Designing a nanobody against a barstar-domain protein

A lone tryptophan sat among the acidic side chains of the helical surface that this nanobody faced. The target was a barstar (barnase inhibitor) domain-containing protein from a Betaproteobacteria bacterium. Every structure and every effect on binding came from a computer model's assessment of the interface, and nothing was measured.

The target sequence was: MIITTASVESGISAEALAPRLREHRKSGVFRTVVVPPALETAVRDAGLAFIAVDAGAARTKSQFLGLLGRTLSFPSWFGRNWDALEDCLTDASWMPEPGLVIRVEGFHTYAQTDPDGFAILLDIFKTSAEYWRGEGKAFWVLFVGAPAADLELPVLIV

The starting nanobody, our first running best, was: QVQLVESGGGLVQAGGSLRLSCAASGSSIKVRDAGWYRQAPGKERELVAAIKLDGRTDYADSVKGRFTISRDNAKNTVYLQMNSLKPEDTAVYYCNFDIRERVGDGRTDGYYWGKGTPVTVSS

Predicted complex (target, then binder):
């Protein structure tokens, strides 16, 4: 038995992970403790778009929504409210074909500062994933880091 | 404000078919889960078919293989295709939508029921 601190979730190869990412019916909102090193290669191999969100400096709802709007390339009319976020995330003209992976890091500060808002954010991502599963497109959101007390998300498993 | 418009009911001979539809209209609404229920005279309202936002379906045992629920998310519309109808299917059919009217501060979700559409299957 060989155990290293760097490899608990990082032993997954792109060849093992890419087929999992193509299973659009099983896409959704997940957590990981660390980013699998093969993630970006696997996303590319699966034919999906990849977007990395670093939320470390976002402390407020407005900062977090502004960051998402810029990073996810929402239209300039994006109003930085929860209704607008759900509208943009379920917009066919925005959604990459055949799907995408969003990796979110550094969310702990916002989640602590505005736990009710963070719960709304998670519900919007989950609803968006349900919507795209029904439309046959992969919608993966991966929250990276130690779990918060109120973060009830499945761990991504191959 | 949300309005539900049901259509497609009526009188049909046993062995025939009907297609029910239920459309939700309103500003800035999202239909999530939906279903069709029915209530025959003297009986409790019962689930006939359900469809989740992600497309998964569930059916009452009495209608499996004969009825098909489907949805068109762009139109906020849910359908019930009823084939091989039997006199026992006679009931008032109600659509039920779980609708999100608002997201964000003051988040609003609600259950909405259609007014009901009568279906009569004669022998």
């Amino acid at each position: 038995m060989i155990i290293t601190t760097a490899s608990v979730e990082s032993g997954i190869s792109a060849e093992a992970l890419a087929p999992r990412l193509r299973e659009h019916r099983k896409s959704g909102v997940f957590r990981t403790v660390v980013v699998p090193p093969a993630l970006e290669t696997a996303v590319r191999d699966a034919g999906l778009a990849f977007i990395a969100v670093d939320a470390g400096a976002a402390r407020t709802k407005s900062q977090f929504l502004g960051l998402l709007g810029r990073t996810l390339s929402f239209p300039s009319w994006f109003g930085r409210n929860w209704d607008a976020l759900e509208d943009c995330l379920t917009d066919a003209s925005w959604m990459p074909e055949p799907g995408l992976v969003i990796r979110v890091e550094g969310f702990h500060t916002y989640a602590q500062t505005d736990p009710d808002g963070f719960a709304i954010l998670l519900d919007i991502f989950k609803t968006s994933a349900e919507y795209w599963r029904g439309e046959g497109k992969a919608f993966w959101v991966l929250f990276v880091g130690a779990p918060a007390a109120d973060l009830e998300l499945p761990v991504l498993i191959v | 404000q949300v309005q539900l418009v049901e259509s497609g009911g009526g009188l049909v001979q046993a062995g025939g078919s009907l297609r029910l539809s239920c459309a939700a209209s309103g500003s800035s609404i999202k239909v999530r889960d939906a279903g069709w229920y029915r209530q025959a005279p003297g009986k409790e309202r019962e689930l006939v078919a359900a469809i989740k936002l992600d497309g998964r379906t569930d059916y009452a045992d009495s209608v499996k293989g004969r009825f098909t629920i489907s949805r068109d998310n762009a139109k906020n519309t849910v359908y019930l295709q009823m084939n091989s109808l039997k006199p026992e299917d006679t009931a008032v059919y109600y659509c039920n939508f779980d609708i999100r009217e608002r997201v964000g501060d003051g988040r609003t979700d609600g259950y909405y029921w259609g007014k009901g559409t009568p279906v009569t299957v004669s022998s």

Residues were numbered sequentially along each chain, with no antibody numbering scheme.

Step 1. We began with R32A/G55L. In CDR1, the binder's Arg32 hydrogen-bonded to target Thr127 and formed a salt bridge with Glu130, while its Gly55, in CDR2, grazed target Gly134. The variant was predicted to bind far more loosely than the running best and was dropped. The model could not place it confidently. Alanine could make neither of arginine's bonds, though the two swaps were not separated.

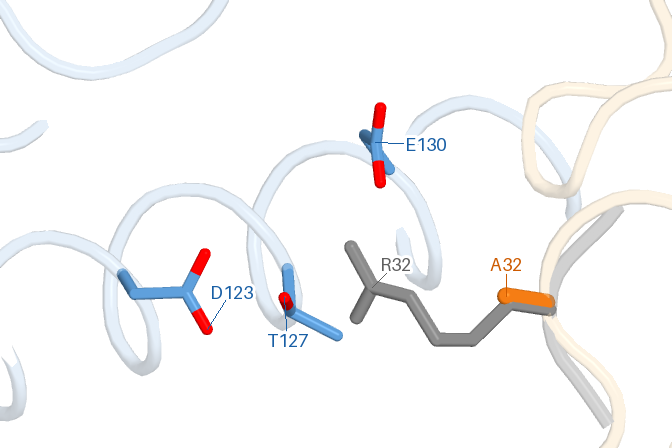
R32A laid onto the earlier pose near target Asp123, Thr127 and Glu130, with the old side chain gray, the new one orange and the target's residues blue. These views use one predicted model apiece and draw its polar contacts as dashes; the text counts only contacts that most of the models share.

Step 2. Next came D105T, in CDR3, where the binder's aspartate paired with target Lys61. In terms of predicted binding, this was a long way backward, and Asp105 stayed. No reliable pose emerged. A neutral threonine presumably could not replace the attraction to that lysine.

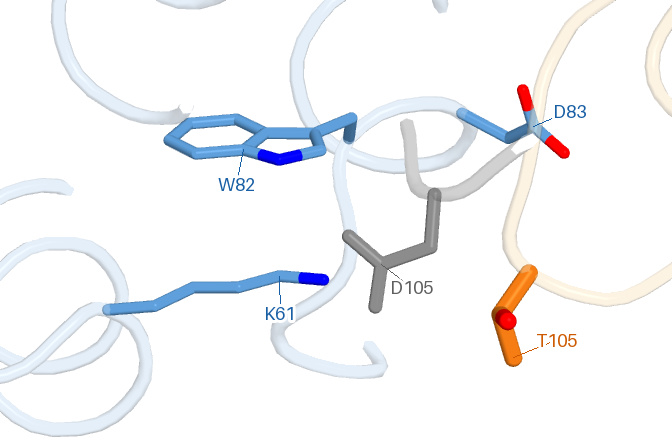
D105T laid onto the earlier pose, with target Lys61, Trp82 and Asp83.

Step 3. In R56N/G104D, the binder's Arg56 in CDR2 had only brushed target Arg25, and its Gly104 in CDR3 had lightly touched Trp82, Asp83 and Ile120. The computed effect on binding was favorable, and this became the running best. Asn56 made no lasting contact. Asp104 bridged to target Lys61, rested on Trp82 and hydrogen-bonded to its backbone, and used its own backbone to bond to Asp83. Those gains plausibly outweighed the nearby negative charge of Asp83 and the loss of binder Arg100's hydrogen bond to target Thr127, although neither swap was tested alone.

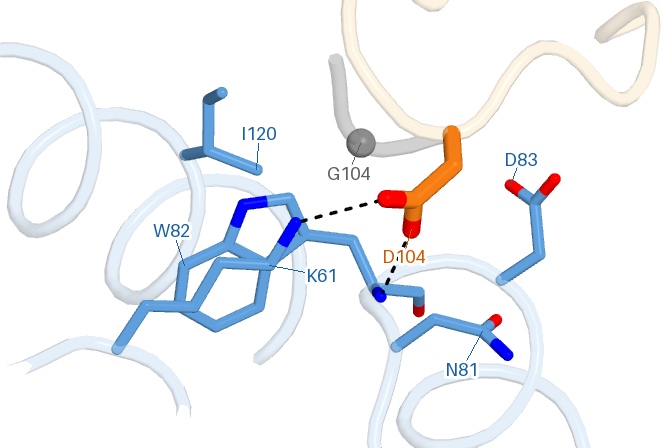
G104D with target Lys61, Asn81, Trp82, Asp83 and Ile120.

Step 4. L53F changed a CDR2 leucine that lay against target Glu130 and Tyr131. With it installed, the nanobody was expected to be a much inferior binder, so leucine remained. The pose became uncertain. Phenylalanine was also hydrophobic, so the trouble may have been fitting a larger, rigid ring against the helix.

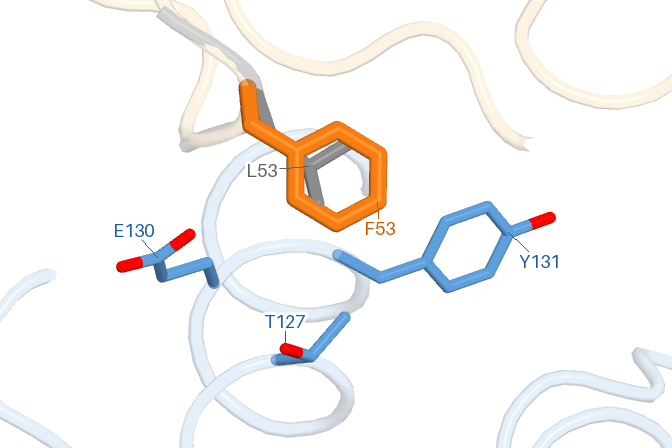
L53F with target Thr127, Glu130 and Tyr131.

Step 5. V103N replaced a CDR3 valine whose backbone hydrogen-bonded to target Asp83. Predicted binding was on par with the running best, which we kept. Asn103 only skimmed Asp83, suggesting that neither the valine side chain nor that bond was contributing much by then.

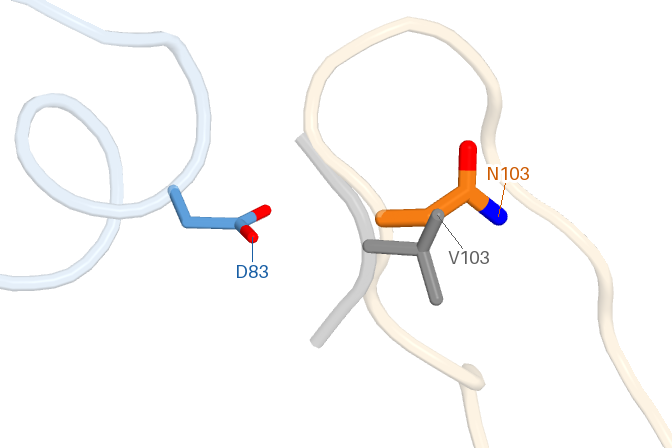
V103N beside target Asp83.

Step 6. K30Y/R107I exchanged two basic binder residues. Lys30, in CDR1, paired with target Asp87 and hydrogen-bonded to Thr90. Arg107, in CDR3, by now bridged Glu86 and Asp123 and lay against Ile120 and Ile124. For modelled binding, this was a large setback, and we kept neither swap. No convincing pose was found. Removing two positive charges opposite an acidic surface was the likely cause, though the share of each was unknown.

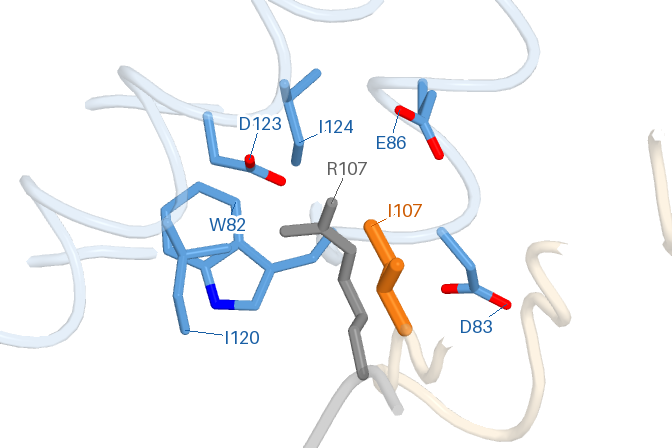
R107I with target Trp82, Asp83, Glu86, Ile120, Asp123 and Ile124.

Step 7. We then came to D54N, in CDR2. The binder's aspartate leaned on target Glu130 and Arg133, formed a salt bridge with the latter, and shared a backbone-to-backbone hydrogen bond with Gly134. The predicted effect on binding was strongly unfavorable, and the swap was discarded. The variant could not be docked with confidence. Since asparagine had nearly the same shape, the missing charge was the natural suspect.

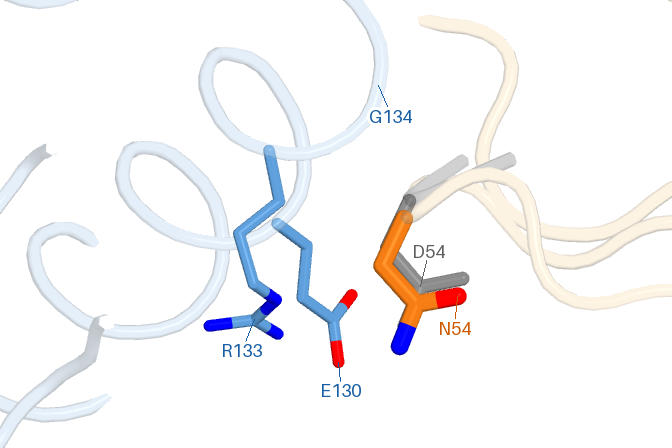
D54N with target Glu130, Arg133 and Gly134.

Step 8. R102D reversed the charge of a CDR3 arginine that rested on target Asp83 and paired with Asp87. With this swap, the model forecast a far poorer binder, so Arg102 stayed. It offered no trustworthy pose. An aspartate facing two target aspartates probably turned attraction into repulsion.

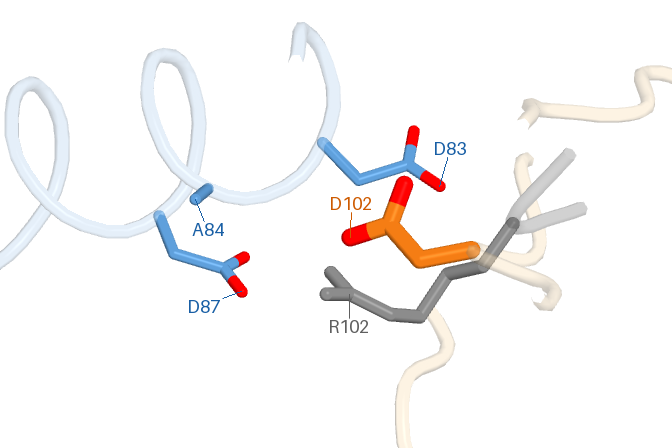
R102D laid onto the earlier pose, with target Asp83, Ala84 and Asp87.

Step 9. L53R/D104S altered the binder's leucine against target Glu130 and Tyr131, along with its aspartate that engaged Lys61, Trp82 and Asp83. Binding was computed to be much looser, and the running best stood. The placement was again unreliable. Arginine, like phenylalanine, may have been too large at position 53, and serine could not form the salt bridge to Lys61. Either could have been responsible.

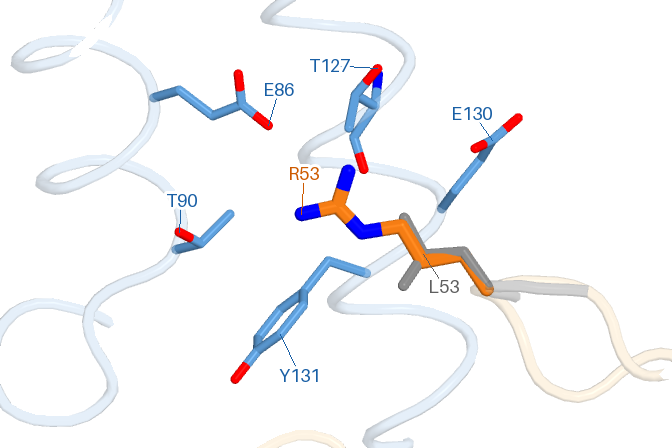
L53R laid onto the earlier pose, with target Glu86, Thr90, Thr127, Glu130 and Tyr131.

Step 10. V103A shortened the binder's valine, whose backbone bonded to target Asp83. In predicted binding, it was neither a gain nor a loss, and we did not carry it forward. Ala103 made only glancing contact with Asp83. As with asparagine, the position seemed indifferent to its side chain.

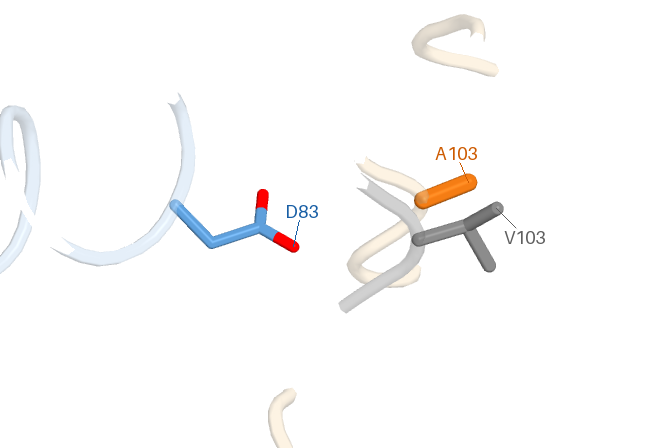
V103A beside target Asp83.

Step 11. K30R exchanged the binder's lysine, which bonded to target Asp87 and Thr90, for another basic residue. Its modelled effect on binding was favorable, giving us a new running best. Arg30 kept the hydrogen bond to Thr90, moved its salt bridge to Glu86, and settled against Thr90 and Tyr131. The binder's Arg102 also shifted its packing from target Asp83 to Glu86. Arginine's longer reach and flat, charged tip probably let it cover more surface than lysine had.

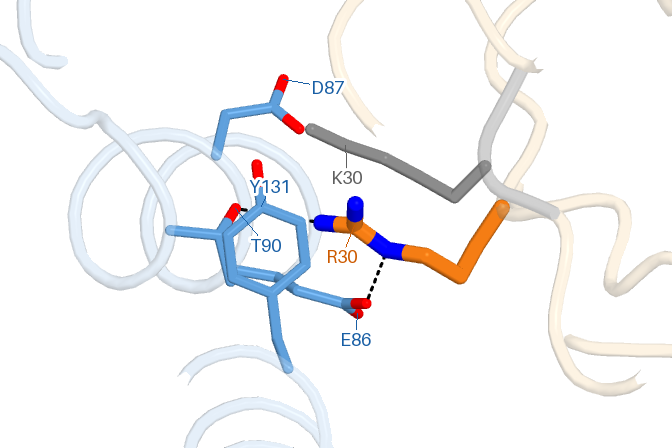
K30R with target Glu86, Asp87, Thr90 and Tyr131.

Step 12. S28N/V103D involved two binder residues near target Asp83: Ser28, in CDR1, hydrogen-bonded to it, and Val103 now scarcely touched it. With both swaps in place, the nanobody was predicted to be a superior binder and took over as the running best. Asn28 kept the hydrogen bond, and Asp103 stayed just as marginal. The contacts did not explain the gain, and neither swap could claim it alone.

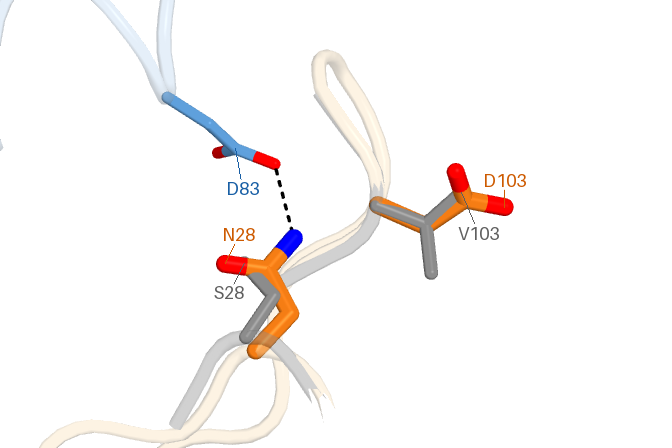
S28N/V103D around target Asp83.

Step 13. R32L was a single swap of the binder's arginine that held target Thr127 and Glu130. The prediction was for far looser binding, and we set it aside. No dependable pose came out. Leucine offered bulk without charge or hydrogen bonding, which suggested that bulk alone was not enough here.

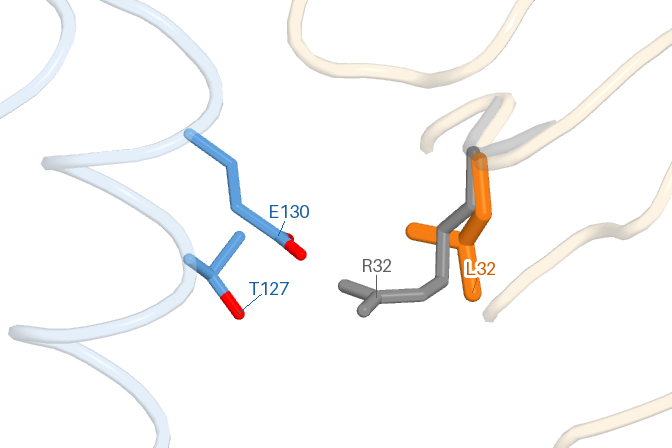
R32L laid onto the earlier pose, with target Thr127 and Glu130.

Step 14. G55R/G106S replaced two binder glycines. Gly55 grazed target Gly134, and Gly106, in CDR3, had no persistent contact. Computed binding moved neither forward nor back, so both glycines stayed. Arg55 paired with target Glu135, lay on Gly134 and hydrogen-bonded to its backbone, while Ser106 found no steady partner. Binder Arg107 gained packing against target Ile120. However, binder Asp54 lost its backbone bond to Gly134, and both it and binder Asp33 came near the like charge of target Glu130. Gains and costs may have cancelled.

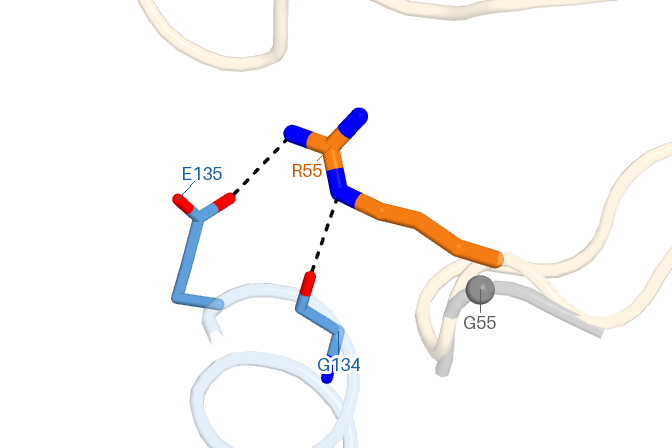
G55R with target Gly134 and Glu135.

Step 15. R32E/R107I changed two binder arginines. Arg32 held target Thr127 and Glu130, and Arg107 now bridged Asp83 and Glu86 while resting on Ile124. The predicted effect on binding was heavily unfavorable, and both arginines were retained. The nanobody took a different pose, with Glu32 pairing with target Lys26 and Ile107 just brushing Arg25. Losing two positive charges and adding a negative one had probably made the original acidic site inhospitable.

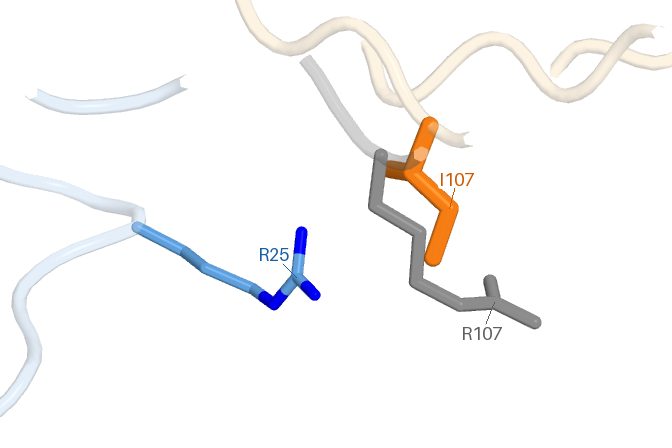
R107I near target Arg25, with the old binder laid onto the new pose.

Step 16. R32H put a histidine where the binder's arginine met target Thr127 and Glu130. This version was expected to be a markedly inferior binder and was not kept. Its pose was left in doubt. Histidine could hydrogen-bond, but being shorter and mostly uncharged at neutral pH, it was presumably a poor partner for Glu130.

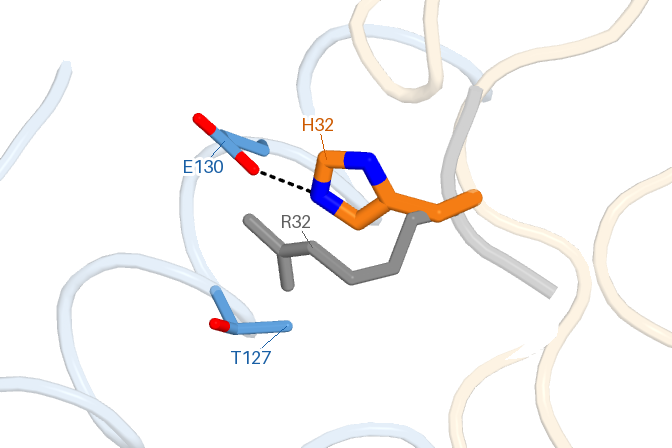
R32H with target Thr127 and Glu130.

Step 17. R107K kept the charge of the binder residue that bridged target Asp83 and Glu86 and lay on Ile124. Binding was predicted to be far looser, so Arg107 remained. Lys107 paired with Asp123 instead. Elsewhere, binder Arg30 and Arg102 lost their salt bridges to target Glu86 and Asp87, respectively, and Asp104 lost its backbone bond to Asp83. Some packing by binder Asn28 and Arg30, and a restored bond from Arg100 to target Thr127, apparently did not compensate. Arginine's broad tip, able to span two carboxylates, may have organized this whole network.

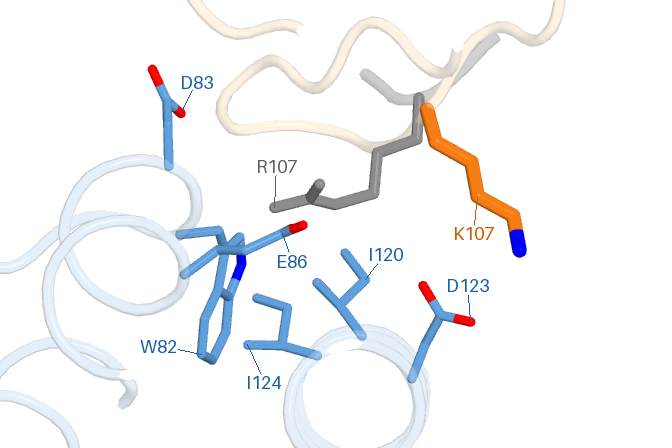
R107K with target Trp82, Asp83, Glu86, Ile120, Asp123 and Ile124.

Step 18. R32K/G106S combined a swap of the binder's arginine at target Thr127 and Glu130 with one at a glycine lacking steady contacts. In terms of predicted binding, it was a draw, and the running best was unchanged. Lys32 touched Thr127 and Glu130 only lightly, and Ser106 again had no regular partner. Since alanine, leucine, glutamate and histidine had all appeared in much weaker predictions, positive charge at position 32 seemed to matter more than the exact bonds, although lysine was never tried alone.

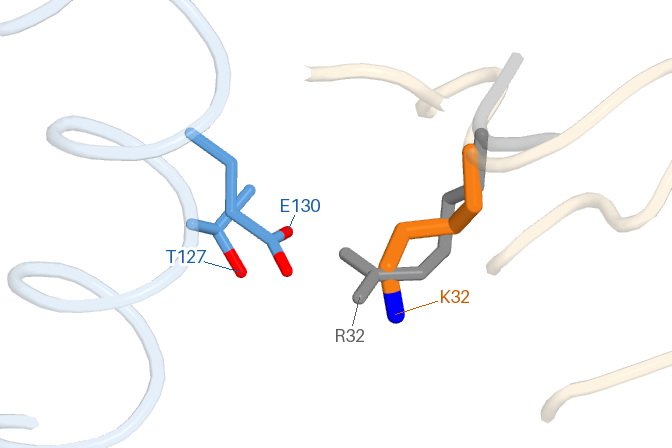
R32K with target Thr127 and Glu130.

The best design overall came from step 12 and carried S28N/K30R/R56N/V103D/G104D. Its predicted binding was far better than that of the start, and its interface was modelled with confidence.

Its sequence was: QVQLVESGGGLVQAGGSLRLSCAASGSNIRVRDAGWYRQAPGKERELVAAIKLDGNTDYADSVKGRFTISRDNAKNTVYLQMNSLKPEDTAVYYCNFDIRERDDDGRTDGYYWGKGTPVTVSS

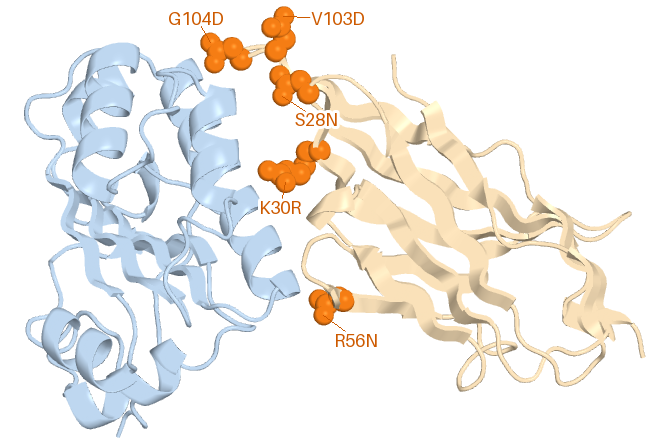
The whole final complex, with the target pale blue, the binder pale orange and the side chains that differ from the start as orange spheres.

So what did this target want? The predictions favored positive binder side chains along its acidic helices: arginine at 30 for Glu86 and Thr90, at 102 for Glu86 and Asp87, and specifically arginine at 107 for Asp83 and Glu86. Position 32, facing Thr127 and Glu130, called for arginine or possibly lysine. Opposite the target's basic residues, they favored aspartates, at 104 and 105 by Lys61 and Trp82, and at 54 by Arg133. Leucine suited position 53, against Tyr131, while position 103 tolerated varied side chains. The binder's Arg100 and framework Asn73 also contacted the target but were never varied. The changes to avoid, by these predictions, were neutralizing or reversing the key charges, enlarging Leu53, and assuming that lysine could always stand in for arginine.